# Editing a minibinder against a YdhG-like protein

The target is a YdhG-like domain-containing protein from Brevibacterium.

Target sequence: MTENKTQPTDADVADYLDSVTPEKRREDGIALDRIFREVTGEEPVMWGPSIVGYGRYHYRSPVNPRNHGEWPATGFSPRKSQLSLYGLKDLPEGAKLLPELGKYTEGAGCVYVRRLDNIDEAVLRRLIAIAAARPDDPEPNS

Starting binder: DEKEEYYKKLLKALNKFFKEKAKKGLKEDFLDLQEEFEEKYKKEFSSKHSQLFMFTFRDVYNEYKAKQ

Structure prediction before any mutation:
Amino acid sequence: MTENKTQPTDADVADYLDSVTPEKRREDGIALDRIFREVTGEEPVMWGPSIVGYGRYHYRSPVNPRNHGEWPATGFSPRKSQLSLYGLKDLPEGAKLLPELGKYTEGAGCVYVRRLDNIDEAVLRRLIAIAAARPDDPEPNS
Amino acid sequence: DEKEEYYKKLLKALNKFFKEKAKKGLKEDFLDLQEEFEEKYKKEFSSKHSQLFMFTFRDVYNEYKAKQ
Repeated sequence: MTENKTQPTDADVADYLDSVTPEKRREDGIALDRIFREVTGEEPVMWGPSIVGYGRYHYRSPVNPRNHGEWPATGFSPRKSQLSLYGLKDLPEGAKLLPELGKYTEGAGCVYVRRLDNIDEAVLRRLIAIAAARPDDPEPNS
Repeated sequence: DEKEEYYKKLLKALNKFFKEKAKKGLKEDFLDLQEEFEEKYKKEFSSKHSQLFMFTFRDVYNEYKAKQ
């Protein structure tokens, strides 16, 4: 079942990555999976139909604490024309390091990279490590 | 405060966006919807509050998806 809700699924990550087009996106996605696995020590989990996530944490909105749940600590999605990278700028240490990554753009909630060749892998690995070590958001006092 | 102002503007825009998408059945991929929203509102929402953006986007998407 390819559910559009962003929940963890049992879908086979390897099968998903093998299905990615075009070939260059597929190659970069497979390489990202290897890098994320090596840095995080986590097995990937599909979140919804297209996010490959590593680790998880409990998020809690700072402006609406009743908006909380599980989200991958870090991950990626191979998109039609680019790679989306998640978690890399969420913590202050990651945000400070991000400008050293290479050629990227920022979406409102993620980082976009057209090709892995456009970025510094050592910097990417450091950003992933920072993101993967994130703590759960604190519970509100009651 | 700045986060509350960002959230209120974002929530209003997301509800408008997803109301229109829901009229068409809301069949698009979650991340395609995010990219479309970002392109449409690229001058209004900075990357300064990425976690707040993603949490709010997910929350509103889930509300409209549940009504489908």

All structures and outcomes here are computed, not measured, so real binding may differ.

## Trial 1

Q: What is the expected binding outcome of changing binder leucine 31 to proline?

A: Probably improved binding, and the edit is kept. Leu31 lies against target Ile51, Arg79 and Tyr86, while proline retains only Ile51 and Arg79. Its rigid ring may steady the start of helix 2, where binder Glu35 and Glu38 gain hydrogen bonds.

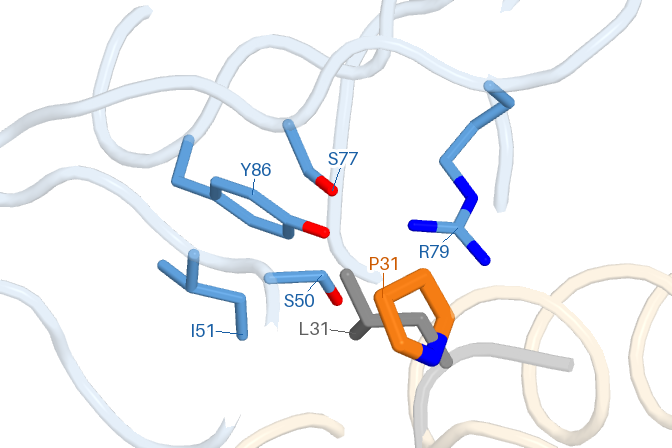
Leucine 31 to proline near Ile51, Arg79 and Tyr86, with the old side chain gray, the new one orange and target residues blue. Each close-up shows one of several predicted models, with close polar atoms joined by dashes; the text follows the consensus of the predictions, so the two can differ.

## Trial 2

Q: With aspartate 29 changed to serine, is predicted binding stronger or weaker?

A: Weaker, so Asp29 stays. This loop residue forms a salt bridge with target Arg79 and a hydrogen bond with target Ser50. Serine manages only a hydrogen bond to Arg79, suggesting that the negative charge or the link to Ser50 matters.

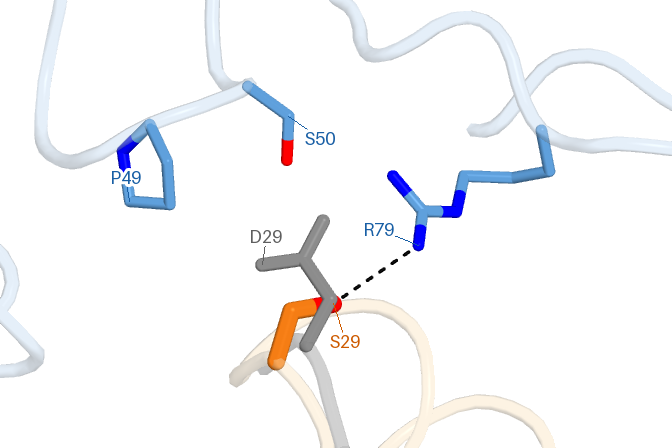
Aspartate 29 to serine, with target Pro49, Ser50 and Arg79.

## Trial 3

Q: Does tyrosine 6 to isoleucine make the binder less effective in the prediction?

A: Yes, less effective, and the edit is dropped. Tyr6, in helix 1, only grazes target Ala108, and isoleucine makes no lasting contact. The cost may be indirect, since binder Glu38 and Ser47 lose hydrogen bonds to the target's Gly109 backbone and Glu106, respectively.

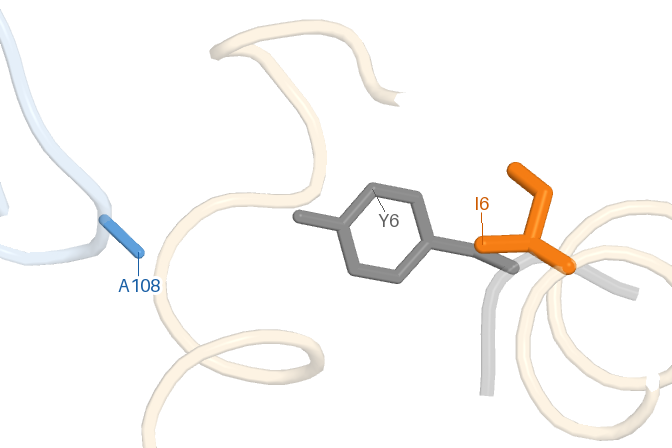
Tyrosine 6 to isoleucine, with target Ala108.

## Trial 4

Q: What does phenylalanine 55 to leucine do to predicted affinity?

A: Lowers it, so Phe55 remains. From helix 3, the ring rests against target Tyr59, Asn67, His68 and Gly69. Leucine keeps Tyr59, adds Ser61 and makes a backbone hydrogen bond to Asn67, but leaves His68 and Gly69. For leucine, the exchange apparently does not pay.

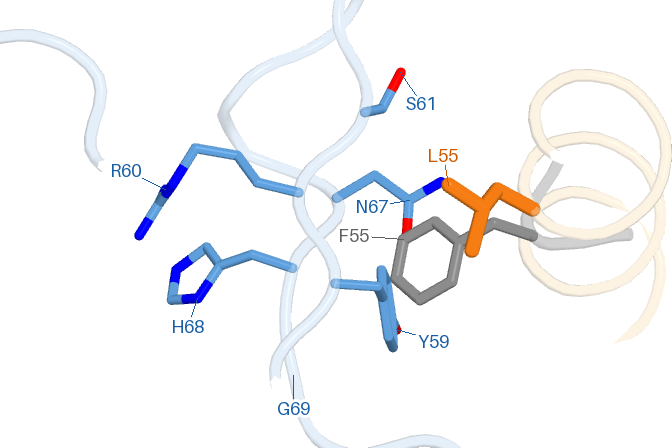
Phenylalanine 55 to leucine, with target Tyr59, Ser61, Asn67, His68 and Gly69.

## Trial 5

Q: Is glutamine 51 to histidine expected to strengthen binding?

A: No, predicted binding weakens, and Gln51 stays. In helix 3, glutamine touches target Tyr59 and Asp90 and hydrogen-bonds to Arg134 and the Asp90 backbone. Histidine only brushes these residues and Tyr57, so the missing hydrogen bonds are a likely cause.

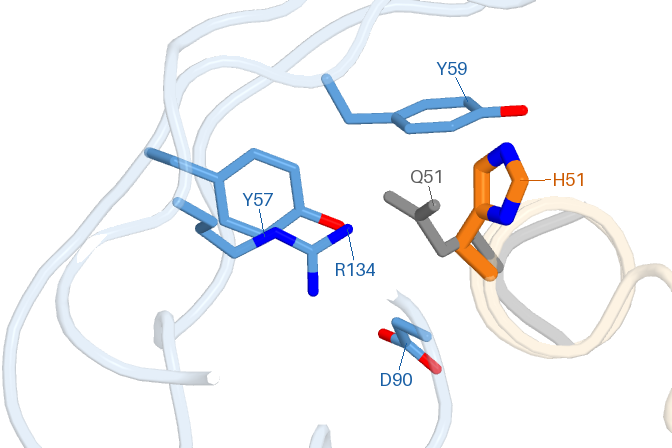
Glutamine 51 to histidine, with target Tyr57, Tyr59, Asp90 and Arg134.

## Trial 6

Q: Is glutamate 38 to leucine a predicted improvement or regression over the running best?

A: A large regression, and it is discarded. Glu38, in helix 2, hydrogen-bonds to target Tyr112 and the backbone of Ala108 and Gly109. Leucine still touches Gly107 and Tyr112, but its hydrocarbon side chain cannot make those bonds. This loop seems to need a polar partner.

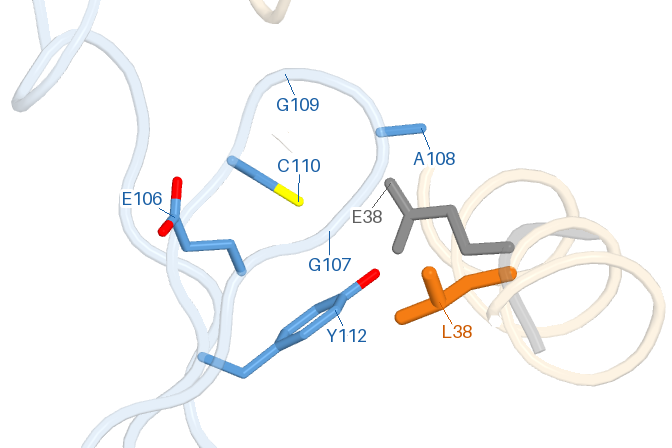
Glutamate 38 to leucine, with target Gly107, Ala108, Gly109 and Tyr112.

## Trial 7

Q: What binding outcome is expected from phenylalanine 55 to isoleucine?

A: Probably improved binding, and Ile55 joins the running best. It gives up the ring's contacts with target His68 and Gly69, nestles against Tyr59 and Ser61, and forms a backbone hydrogen bond to Asn67. Leucine does the same, so these contacts cannot explain the difference; branching nearer the backbone may fit better.

Nearby, binder Leu52 reaches target Pro62, and binder Gln51 exchanges target Asp90 and Arg134 for Asp137.

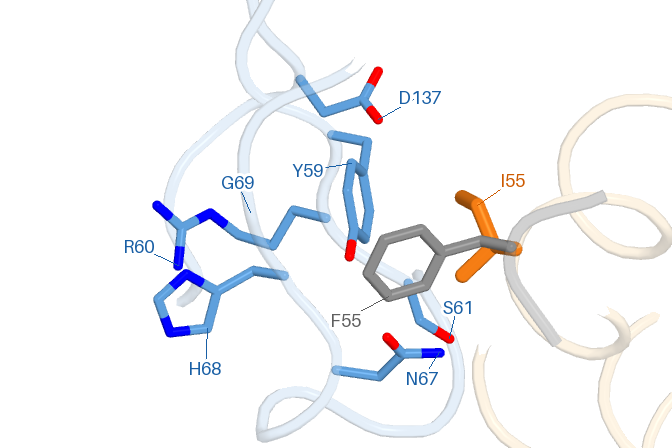
Phenylalanine 55 to isoleucine, with target Tyr59, Ser61, Asn67, His68 and Gly69.

## Trial 8

Q: Stronger or weaker: which describes predicted binding after methionine 54 to tyrosine?

A: Much weaker, so Met54 stays. This helix 3 methionine fits against target Tyr86 and Gly109. Tyrosine keeps Gly109 but swaps Tyr86 for Trp71, while binder Glu38 loses its hold on target Gly109 and its packing with Tyr112. The stiff, bulky ring may disturb this neighboring anchor.

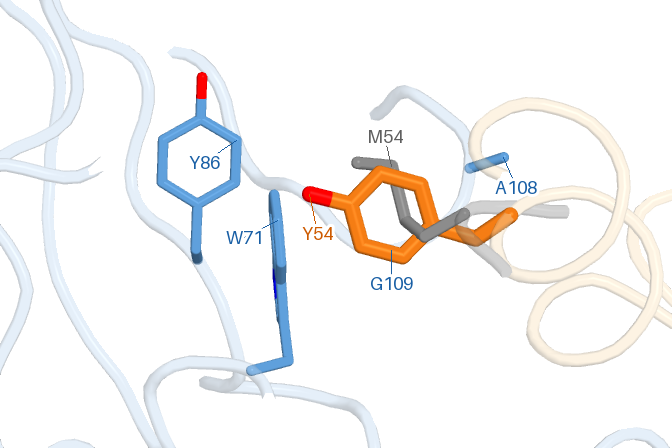
Methionine 54 to tyrosine, with target Trp71, Tyr86 and Gly109.

## Trial 9

Q: With Ile55 in place, is glutamine 51 to histidine predicted to make the binder less effective?

A: No, more effective, and His51 is carried forward. Glutamine now has just its hydrogen bond to target Asp137. Histidine sits against Tyr57, Asp90 and Asp137 and hydrogen-bonds to Arg134 and Asp137. The edit that loses in trial 5 wins here, probably because Ile55 alters how this part of helix 3 meets the target.

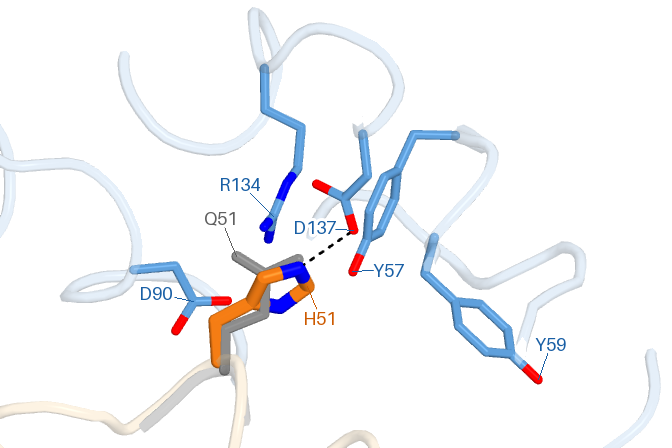
Glutamine 51 to histidine, with target Tyr57, Asp90, Arg134 and Asp137.

## Trial 10

Q: How does glutamate 35 to serine affect computed affinity?

A: It leaves it about unchanged, and Glu35 is retained. Both side chains touch target Tyr112 from helix 2, but only glutamate hydrogen-bonds to Gln82. That bond appears dispensable.

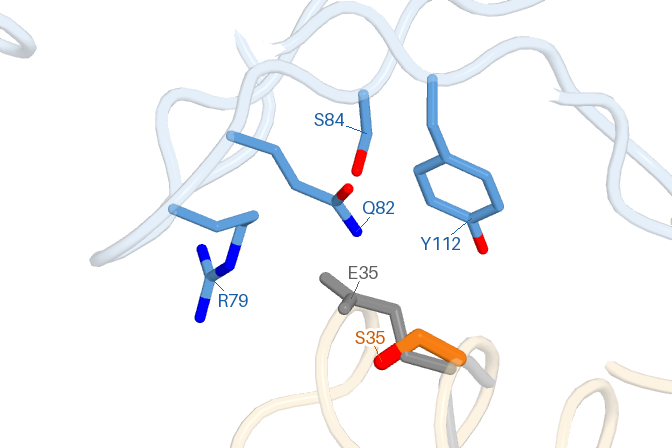
Glutamate 35 to serine, with target Gln82 and Tyr112.

## Trial 11

Q: Does isoleucine 55 to valine strengthen modelled binding?

A: No, it stays about the same, and Ile55 remains. Valine preserves the contacts with target Tyr59 and Ser61 and the backbone bond to Asn67, although binder His51 loses its hydrogen bond to target Arg134. Valine branches where isoleucine does, supporting the idea that shape matters here.

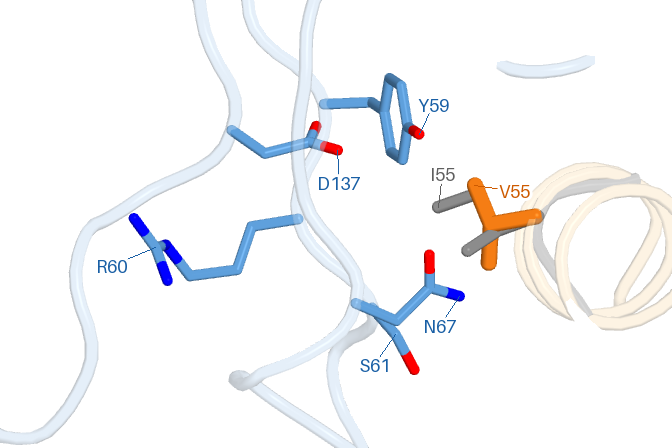
Isoleucine 55 to valine, with target Tyr59, Ser61 and Asn67.

## Trial 12

Q: In predicted binding, is serine 50 to threonine an improvement or a regression?

A: Neither; it performs on par with the running best, which keeps Ser50. Both residues meet target Lys89 and Gly109 from helix 3. Serine hydrogen-bonds to Asp90 and threonine to the Ala108 backbone, so one polar link may stand in for the other.

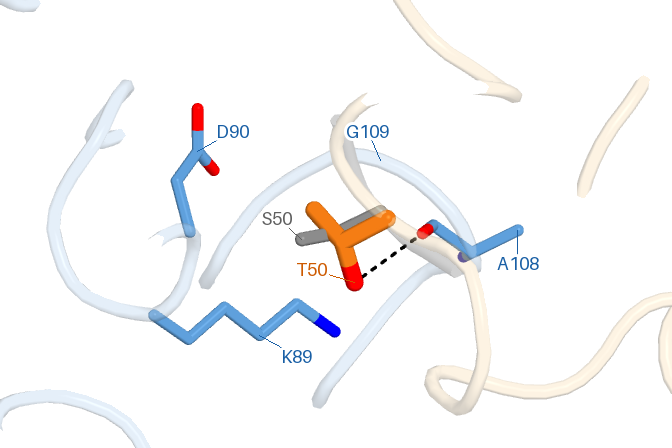
Serine 50 to threonine, with target Lys89, Asp90, Ala108 and Gly109.

## Trial 13

Q: What is the expected outcome of proline 31 to asparagine?

A: Probably diminished binding, so Pro31 stays. Asparagine keeps proline's contacts with target Ile51 and Arg79 and adds hydrogen bonds to Ser50 and Tyr86. Like leucine, it touches more of the target yet fares worse, hinting that proline's value lies in shaping the backbone.

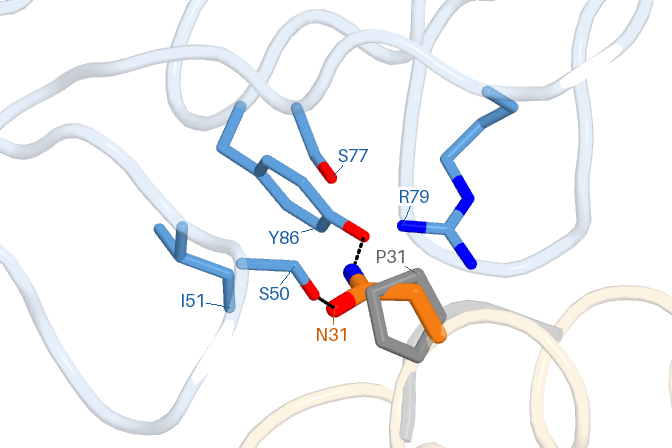
Proline 31 to asparagine, with target Ser50, Ile51, Arg79 and Tyr86.

## Trial 14

Q: Does histidine 51 to glutamate give stronger or weaker predicted binding?

A: Neither; it is about equal, and His51 remains. Glutamate still touches target Tyr57 and Asp90, hydrogen-bonds to Tyr57 and forms a salt bridge with Arg134. However, histidine's hydrogen bond to Asp137 gives way to a close approach of negative charges, which may cancel the gain.

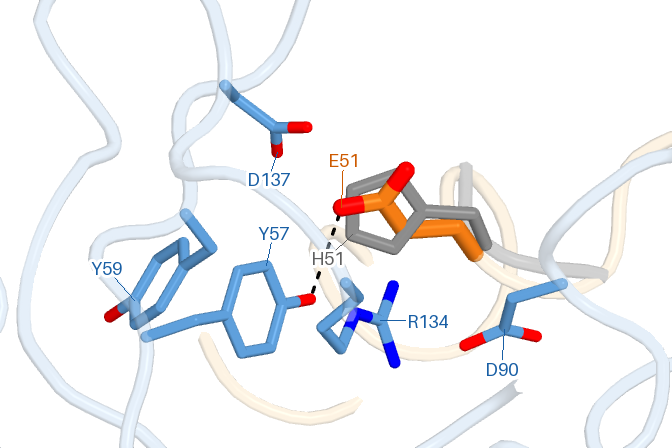
Histidine 51 to glutamate, with target Tyr57, Asp90, Arg134 and Asp137.

## Trial 15

Q: Is aspartate 32 to serine expected to leave the binder less effective?

A: No, about equally effective, and Asp32 stays. In helix 2, its salt bridge with target Arg79 becomes a hydrogen bond. Binder Glu35 picks up a salt bridge to that arginine, perhaps covering the loss.

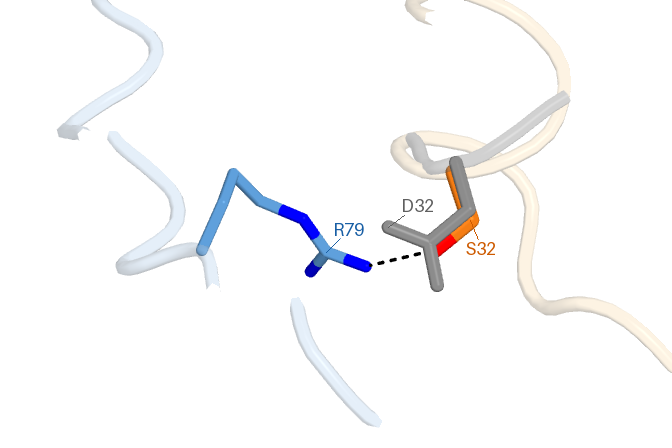
Aspartate 32 to serine, with target Arg79.

## Trial 16

Q: What does lysine 65 to glutamine do to predicted affinity?

A: Leaves it essentially unchanged, and the edit is not adopted. Lys65, late in helix 3, has no stable contact with the target, and glutamine merely skims target Lys5. The position seems peripheral.

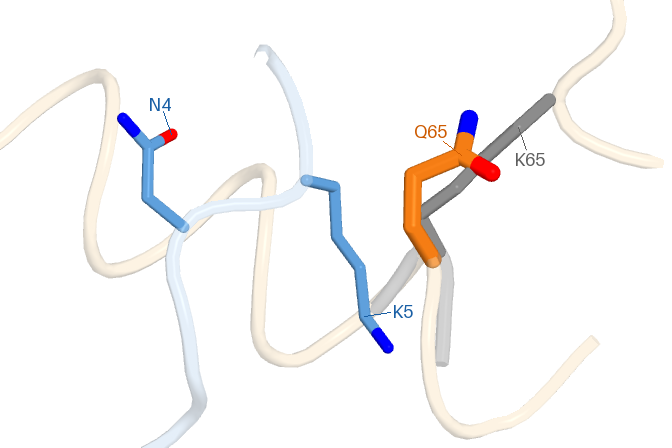
Lysine 65 to glutamine, with target Asn4 and Lys5.

## The final design

The overall best comes from trial 9 and combines leucine 31 to proline, phenylalanine 55 to isoleucine and glutamine 51 to histidine. It is predicted to bind far better than the starting design, with a confidently modelled interface.

Final binder: DEKEEYYKKLLKALNKFFKEKAKKGLKEDFPDLQEEFEEKYKKEFSSKHSHLFMITFRDVYNEYKAKQ

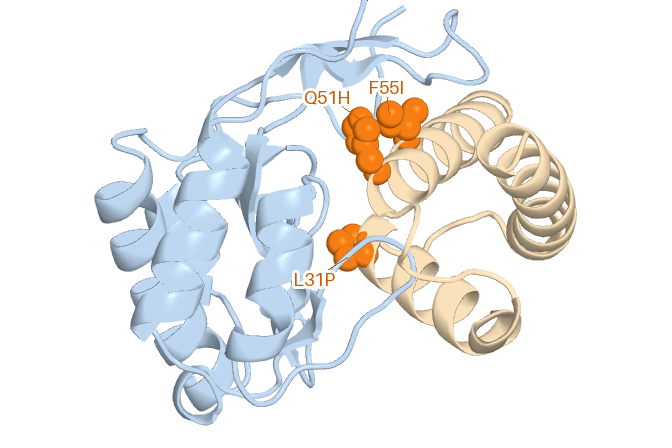
The final complex, with the target pale blue, the binder pale orange and the changed side chains as orange spheres.

## What this target wants

Helices 2 and 3 carry most of the modelled interface. The predictions most strongly favor keeping binder Glu38, which hydrogen-bonds to target Ala108, Gly109 and Tyr112, and flexible Met54, against target Tyr86 and Gly109. They also favor acidic Asp29 facing target Arg79 and rigid Pro31 beside target Ile51.

At binder position 55, they prefer isoleucine or valine against target Tyr59 and Ser61. With Ile55 present, position 51 suits histidine or glutamate, polar residues that reach target Tyr57 and Arg134. Binder positions 32, 35, 50 and 65 each tolerate the polar replacement tried.

The predictions argue against leucine at 38, 55 or 31, tyrosine at 54, asparagine at 31, serine at 29 and isoleucine at 6. They also favor judging positions 51 and 55 together, since histidine helps alongside Ile55 but hurts alongside Phe55.